Replacements in a minibinder against a Bacteroides restriction endonuclease subunit S

The starting design was a 63-residue minibinder with three helices, and the model could not place it with confidence on its target, restriction endonuclease subunit S from Bacteroides. Every structure and outcome described here was computed, and none rests on a binding measurement.

Target sequence: MSQFIEMTTRSELNKKSIGEIAEVRTGSTPSRSNPEYWNGTHYWVSAQDMGNKYIYDTLEKITDKGYATCKVVPAGSILYVCRGSIGVMSINTMDCATNQSICTATCKKGYNTEYLYYALKVAEKTIKKQGIGTSFKSLNQSAFSSIEILFPAIEIQDKFAAIAKQADKSKSYVRIALKNLESILGYCIRQVA

Starting binder sequence: NKKLLYDLEIAWIKIKMDIVIGSENIKEAVKKEVKKFAKEYKFSKKQTKELEKILIKEFKKIL

Structure prediction before any mutation:
Amino acid sequence: MSQFIEMTTRSELNKKSIGEIAEVRTGSTPSRSNPEYWNGTHYWVSAQDMGNKYIYDTLEKITDKGYATCKVVPAGSILYVCRGSIGVMSINTMDCATNQSICTATCKKGYNTEYLYYALKVAEKTIKKQGIGTSFKSLNQSAFSSIEILFPAIEIQDKFAAIAKQADKSKSYVRIALKNLESILGYCIRQVA
Amino acid sequence: NKKLLYDLEIAWIKIKMDIVIGSENIKEAVKKEVKKFAKEYKFSKKQTKELEKILIKEFKKIL
């Protein structure tokens, strides 16, 4: 049974698909053979830019002409890699476009983006196991939109998001503590094997 | 082991959700998620208690 479901077993939890609670998009790549599209000022996201929870900049940028061929993703949206490294995700801090390998979700009123980010992160194993196949398989936009998440009341989503943002500042400290734990546990595990 | 560290990070997030969303106390939330983690990785009772102790300490610092 999914630990996500057990974690969210409150009487006011509502199961909703991403498509019900967010505007979903799939990106595109302006023609690389047309230099009029590239080296402008508009952010264009690929998976290379998604190493961290938040995106502050992109390696590649597009012109007004390039941007006009793309779907605009408002700041504060979930960007989720749907082809290749499925499950890599970030939140954009600025309006952007994305390439065709990225699906995006812009939450509607009543749904907190930070909550959705962490809910998707803990659901990753279930998403990979159910209906999307083996490694290197893709999620099309329809499959991404159909992912179901349990949502508490918006006030609880916001409370969780506020606490989660504060914990992100100590992420490196937590990783150091977990690495020390892993070293100890890894030694003990190898002794049994 | 990158898989072990990743799964610990996921457990960390789940514990936080249990406390904030589920209104569970720190000790109970940690014990619940550590029990699942320890079963998957076949930890001894000693290893399980050490993991619980470390996580309870860290959550008390943050919350």

Each round altered the best design so far and was judged against it. All replacements were in the binder. Residues numbered above 100 belong to the target, and target residues with lower numbers are marked as such.

Round 1. Tryptophan was put in place of Ile13, in the binder's first helix, where no contacts could be assigned for lack of a reliable pose. The variant was inferior by the score and was dropped. It too had no dependable placement, so contacts could not explain the result.

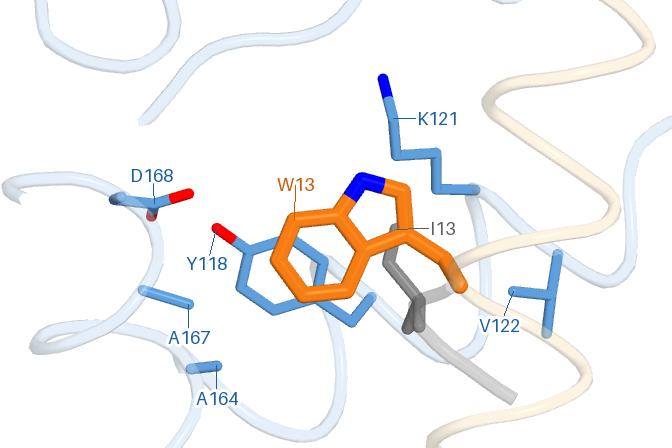
Tryptophan (orange) in place of Ile13 (gray), with target residues in blue, including Tyr118, Lys121, Val122 and Asp168. Dashes in these pictures mark polar contacts in a single prediction; the text goes by what most predictions agree on, which may be fewer bonds.

Round 2. Isoleucine was put in place of Lys16, another first-helix residue without assignable contacts. This design was predicted to bind far more tightly and became the best design so far. It took up a defined pose, with Ile16 against target Phe160, Ile163 and Ala164. That nonpolar patch probably accepted a branched hydrocarbon much more readily than a lysine, whose charge is costly to bury.

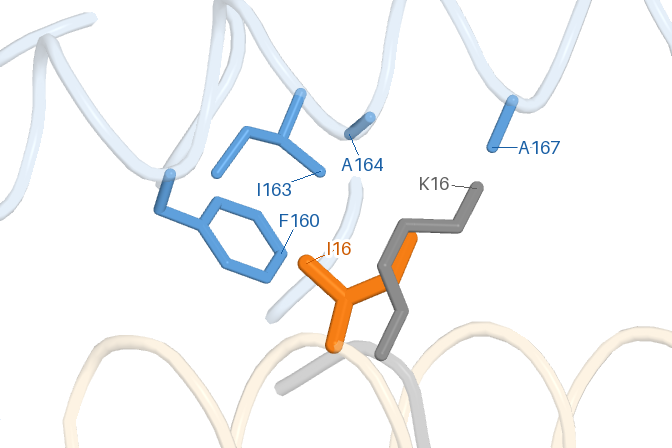
Isoleucine in place of Lys16, with target Phe160, Ile163, Ala164 and Ala167.

Round 3. Tyrosine went in place of both Ile13 and Met17 in the first helix. Ile13 had rested on target Tyr118, Lys121 and Val122, and Met17 on Ala119, Val122 and Phe160. Predicted binding was weaker, and neither replacement was kept. Tyr13 formed hydrogen bonds to Asp168 and Lys171 but left Val122, while Tyr17 retained only Phe160. The new polar bonds may not have repaid the lost nonpolar packing.

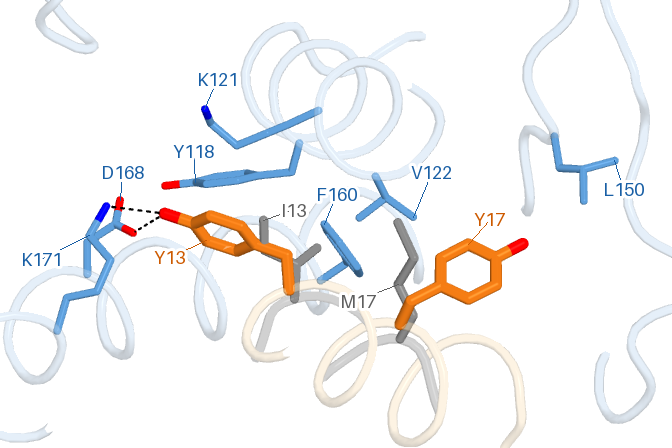
Tyrosines in place of Ile13 and Met17, with target residues including Tyr118, Val122, Phe160, Asp168 and Lys171.

Round 4. Proline in place of Glu9 was paired with asparagine in place of Glu58. Glu9, in the first helix, had formed salt bridges with target Lys171 and Arg175; Glu58, in the third, had grazed Ser170 and Tyr173. By the model, the variant was far less likely to bind, and it was discarded. No reliable pose remained. Proline removes the charge and tends to disrupt a helix, a plausible cause, although the two replacements were not separated.

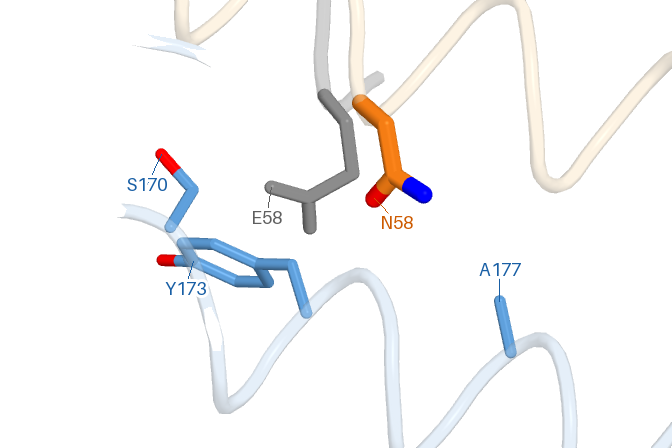
Asparagine in place of Glu58, with target Ser170, Tyr173 and Ala177.

Round 5. The binder received methionine in place of Leu8, which had lain against target Leu178, and phenylalanine in place of third-helix Ile62, which had met Gln166 and Ala167. Predicted binding was about the same, and the pair was not adopted. Both new residues kept those partners, and Phe62 also reached Ile163, suggesting that these sites tolerated other sizeable nonpolar side chains.

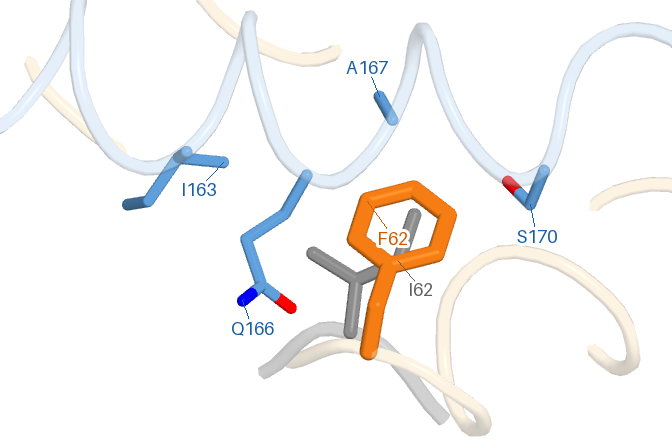
Phenylalanine in place of Ile62, with target Ile163, Gln166, Ala167 and Ser170.

Round 6. Phenylalanine was put in place of first-helix Trp12, and isoleucine in place of Glu58. Trp12 had covered target Ala167 and Val174, while Glu58 had only brushed Ser170 and Tyr173. By the score the variant was comparable, so the best design so far stood. Phe12 held the same partners and Ile58 leaned on Tyr173. A smaller ring apparently sufficed at position 12.

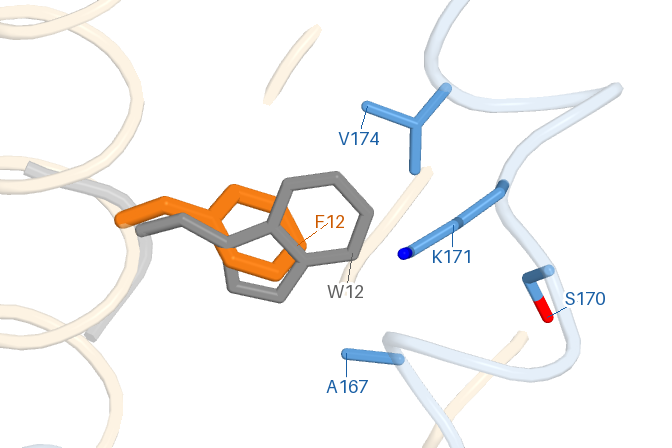
Phenylalanine in place of Trp12, with target Ala167, Ser170, Lys171 and Val174.

Round 7. Threonine in place of Glu9 came with valine in place of Leu63, the binder's last residue. Glu9 had paired with target Lys171 and Arg175, and Leu63 had touched Ile163. The variant was predicted to bind far more weakly and was set aside. The model could no longer place it with confidence. Loss of the salt bridges was a likely cause, though the shorter terminal side chain may have contributed.

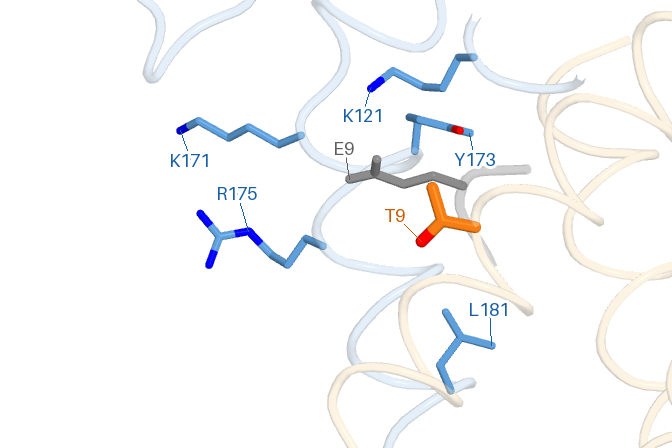
Threonine in place of Glu9, with target residues including Lys121, Lys171 and Arg175.

Round 8. Late in the first helix, phenylalanine went in place of Val20 and leucine in place of Ile21. Val20 had contacted target Lys159 and Phe160, and Ile21 the target's Leu13, Tyr115 and Pro152. The result was inferior by the score and was not kept. Leu21 preserved those contacts, while Phe20 added the target's Ile5 and Ile163 and a backbone hydrogen bond to target Thr9. Elsewhere, binder Phe43 and Ile54 gained contacts, but Ile62 lost Ala167. The bulky ring may have disturbed the fit despite touching more of the target.

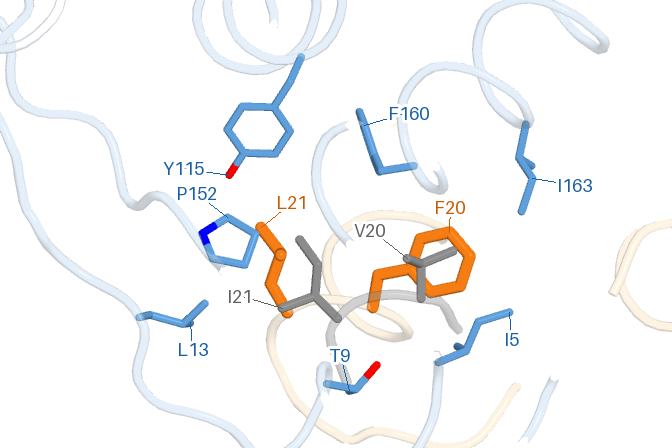
Phenylalanine in place of Val20 and leucine in place of Ile21, with target residues including Ile5, Thr9, Tyr115 and Phe160.

Round 9. Glutamate was put in place of first-helix Tyr6, which had hydrogen-bonded to target Glu124, and leucine in place of loop residue Phe43, which had skimmed Ile189. The model found this design about as likely to bind, and it was not carried forward. Neither new residue held a lasting contact. The pose shifted, with Ile13 gaining Phe160 and Glu9 losing its bridge to Lys171, among other changes that perhaps cancelled out.

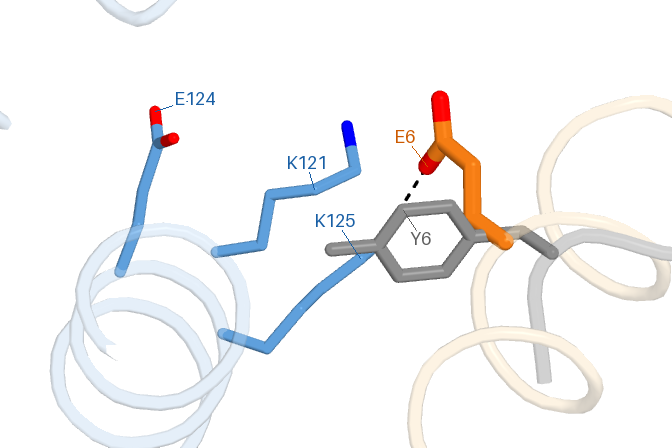
Glutamate in place of Tyr6, with target Lys121, Glu124 and Lys125.

Round 10. Methionine in place of Trp12 was combined with tryptophan in place of Tyr41. Trp12 had sat on target Ala167 and Val174; Tyr41, in the second helix, had made no consistent target contact. Superior by the score, this variant became the best design so far. Neither new residue engaged the target steadily, although Ile13 gained Phe160 and Ile21 lost the target's Leu13. These contacts did not clearly explain the gain, and neither replacement could be credited alone.

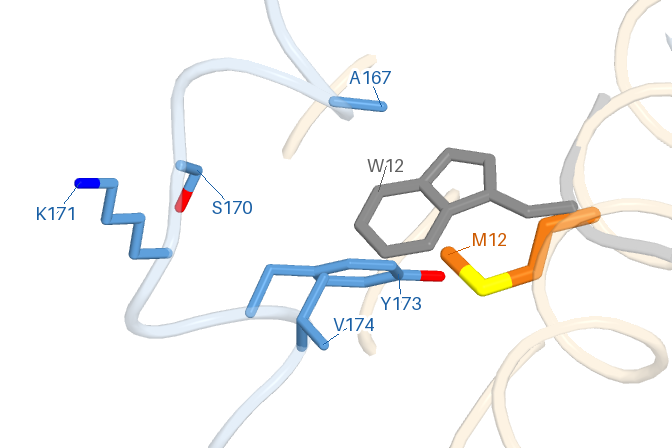
Methionine in place of Trp12, with target residues including Ala167, Lys171 and Val174.

Round 11. Tyrosine went in place of Met17, and valine in place of Ile62. Met17 had nestled among target Ala119, Val122 and Phe160, and Ile62 against Ile163, Gln166 and Ala167. Predicted binding was far weaker, and both replacements were dropped. Tyr17 kept Phe160 but turned toward the target's Phe4, Met7 and Tyr115, hydrogen-bonding to the last. Val62 met Gln166 and Tyr173, and Ile13 lost Phe160. Giving up established nonpolar packing at several sites probably outweighed the new contacts.

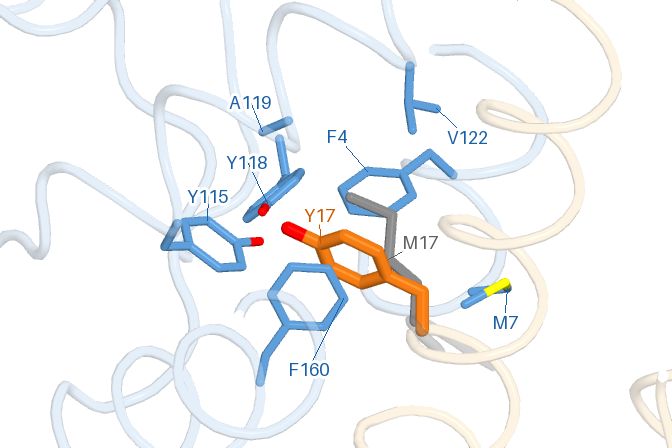
Tyrosine in place of Met17, with target residues including Phe4, Met7, Tyr115 and Phe160.

Round 12. Isoleucine in place of Glu9 accompanied tyrosine in place of Met17. In the best design so far, Glu9 had only grazed target Lys121, while Met17 had contacted Ala119, Val122 and Phe160. The variant was far less likely to bind, by the model, and was rejected. It had no trustworthy pose. Removing the acid may again have mattered, although the sparse contacts of Glu9 in this parent did not show why.

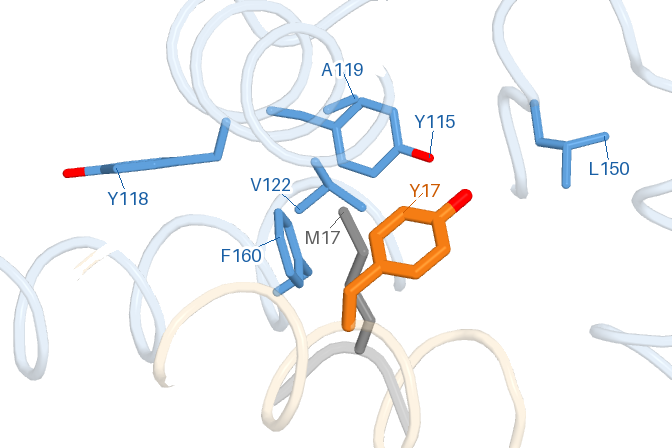
Tyrosine in place of Met17, with target residues including Ala119, Val122, Leu150 and Phe160.

Round 13. The first helix received glutamate in place of Leu5 and tyrosine in place of Ile13. Leu5 had touched target Leu178, and Ile13 had lain against Tyr118, Lys121, Val122 and Phe160. The design was predicted to bind more tightly and became the best design so far. Glu5 formed a salt bridge with Arg175. Tyr13 kept Tyr118 and Lys121, added Ala164 and hydrogen-bonded to Asp168. Either polar pairing could have helped; unlike in round 3, Tyr13 here sat beside an unchanged Met17.

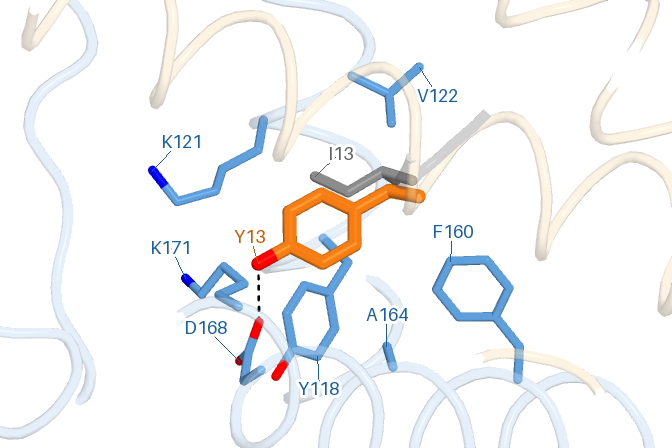
Tyrosine in place of Ile13, with target residues including Tyr118, Lys121, Ala164 and Asp168.

Round 14. Tyrosine was put in place of Met17, and valine in place of Ile21. Met17 had touched target Ala119, Val122 and Phe160, and Ile21 had rested on Tyr115, Leu150 and Pro152. The two designs were roughly level by the score, and the earlier one was retained. Tyr17 held only Phe160, Val21 merely brushed Pro152 and Ile156, and Tyr13 lost Ala164. New packing of binder Ile10 on Val122 and Leu51 on Leu181 may have compensated.

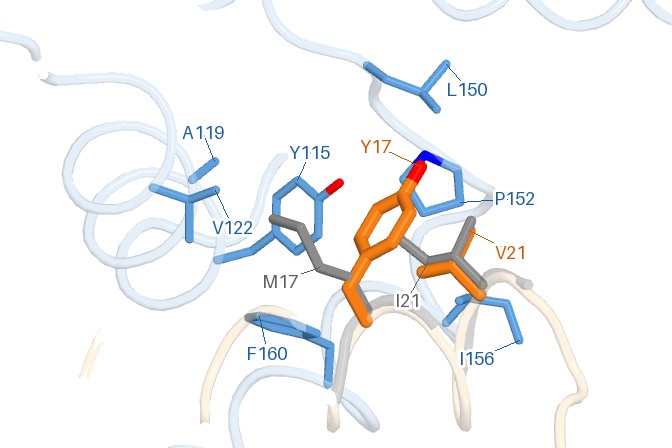
Tyrosine in place of Met17 and valine in place of Ile21, with target residues including Tyr115, Val122, Pro152 and Phe160.

Round 15. Isoleucine went in place of Glu9, and valine in place of Ile62. In this parent Glu9 had bridged to target Lys171 and Arg175, and Ile62 had met Ile163, Gln166 and Ala167. Far weaker binding was predicted, and the variant was discarded. Its placement became uncertain. Isoleucine cannot pair with the two basic residues, which was probably costly, though the smaller Val62 may have shared the blame.

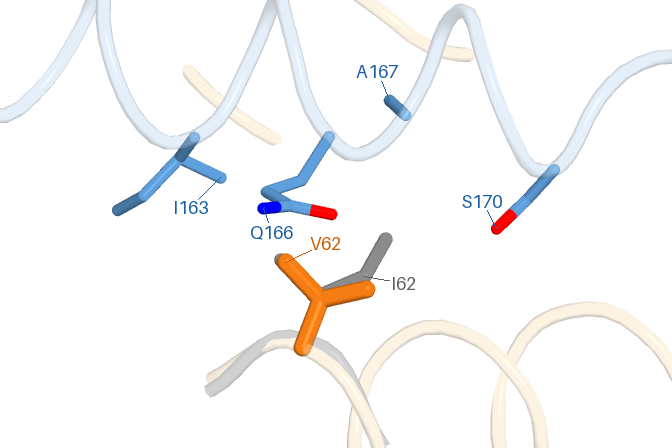
Valine in place of Ile62, overlaid on the earlier design's pose, with target Ile163, Gln166, Ala167 and Ser170.

Round 16. Aspartate was put in place of Asn1, which had made no persistent target contact from the start of the chain. Predicted binding was essentially unchanged, and the replacement was not kept. Asp1 lightly touched target Glu182, while binder Leu4 and Leu51 gained Leu178 and Leu181, respectively. The position was probably too peripheral to matter much.

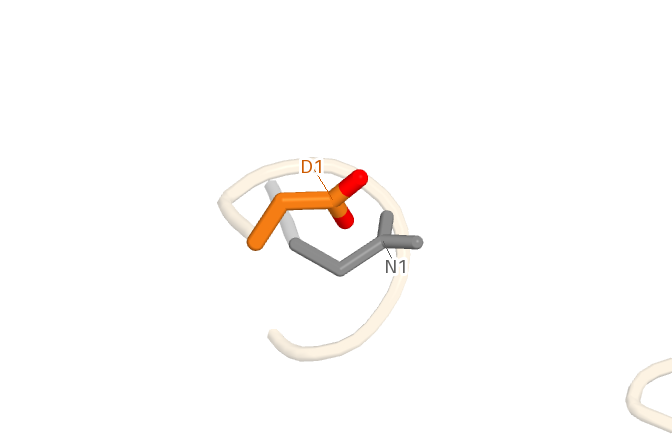
Aspartate in place of Asn1, with no target residue near enough to be drawn.

Round 17. Threonine was put in place of Ile21, which had packed against target Tyr115, Leu150 and Pro152. By the model, this variant was less likely to bind, and it was dropped. Thr21 only skimmed the target's Leu13 and Ile156. The pose shifted, and Met17 exchanged Ala119 and Val122 for Tyr115. A smaller, polar side chain probably anchored this end of the helix less well on a largely nonpolar surface.

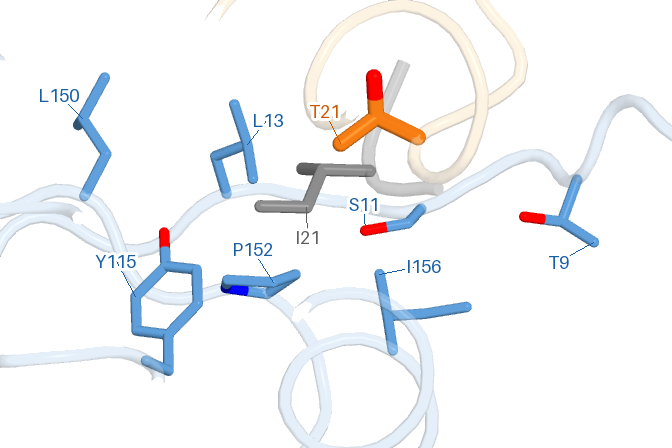
Threonine in place of Ile21, with target residues including Leu13, Tyr115, Leu150, Pro152 and Ile156.

The best design overall came from round 13. It carried glutamate in place of Leu5, methionine in place of Trp12, tyrosine in place of Ile13, isoleucine in place of Lys16 and tryptophan in place of Tyr41. It was far superior to the starting design by the score, and its interface was modelled with confidence.

Final binder sequence: NKKLEYDLEIAMYKIIMDIVIGSENIKEAVKKEVKKFAKEWKFSKKQTKELEKILIKEFKKIL

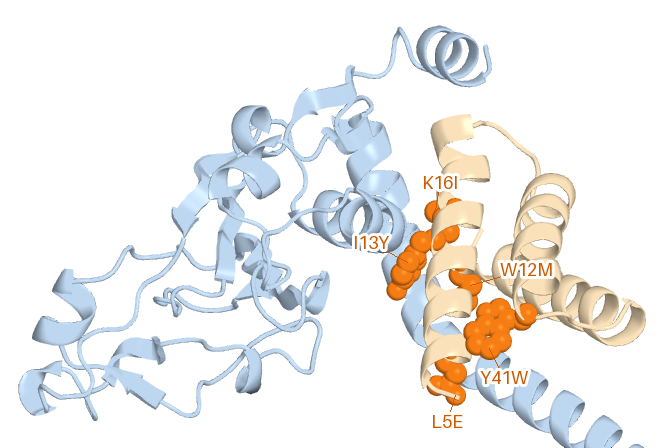
The final complex, with the target pale blue, the binder pale orange and side chains that differ from the start as orange spheres.

The predictions favored a first helix presenting nonpolar side chains around target Phe160. The clearest evidence was for isoleucine rather than lysine at binder position 16, flanked by Met17, Val20 and Ile21. The third helix extended this surface, with Leu51, Ile54 and Leu55 on target Leu178, Ala177 and Val174, and with isoleucine or phenylalanine at position 62 near Ile163 and Ala167.

Beside that core, the predictions favored matched polar partners: glutamates at binder positions 5 and 9 facing the basic patch of target Lys171 and Arg175, tyrosine at 13 reaching Asp168, and binder Asp7 and Glu40 pairing with Lys125. None of these contributions was isolated.

The changes to avoid, by the model, were a lysine at position 16, a small polar residue at 21, and the loss of Glu9, which always came with a second replacement and always left the pose uncertain. Valine at 62 and phenylalanine at 20 appeared only in inferior pairs, tyrosine at 17 at best broke even, and tryptophan at 13 was unfavorable in the starting design. Additional contacts did not by themselves bring tighter predicted binding.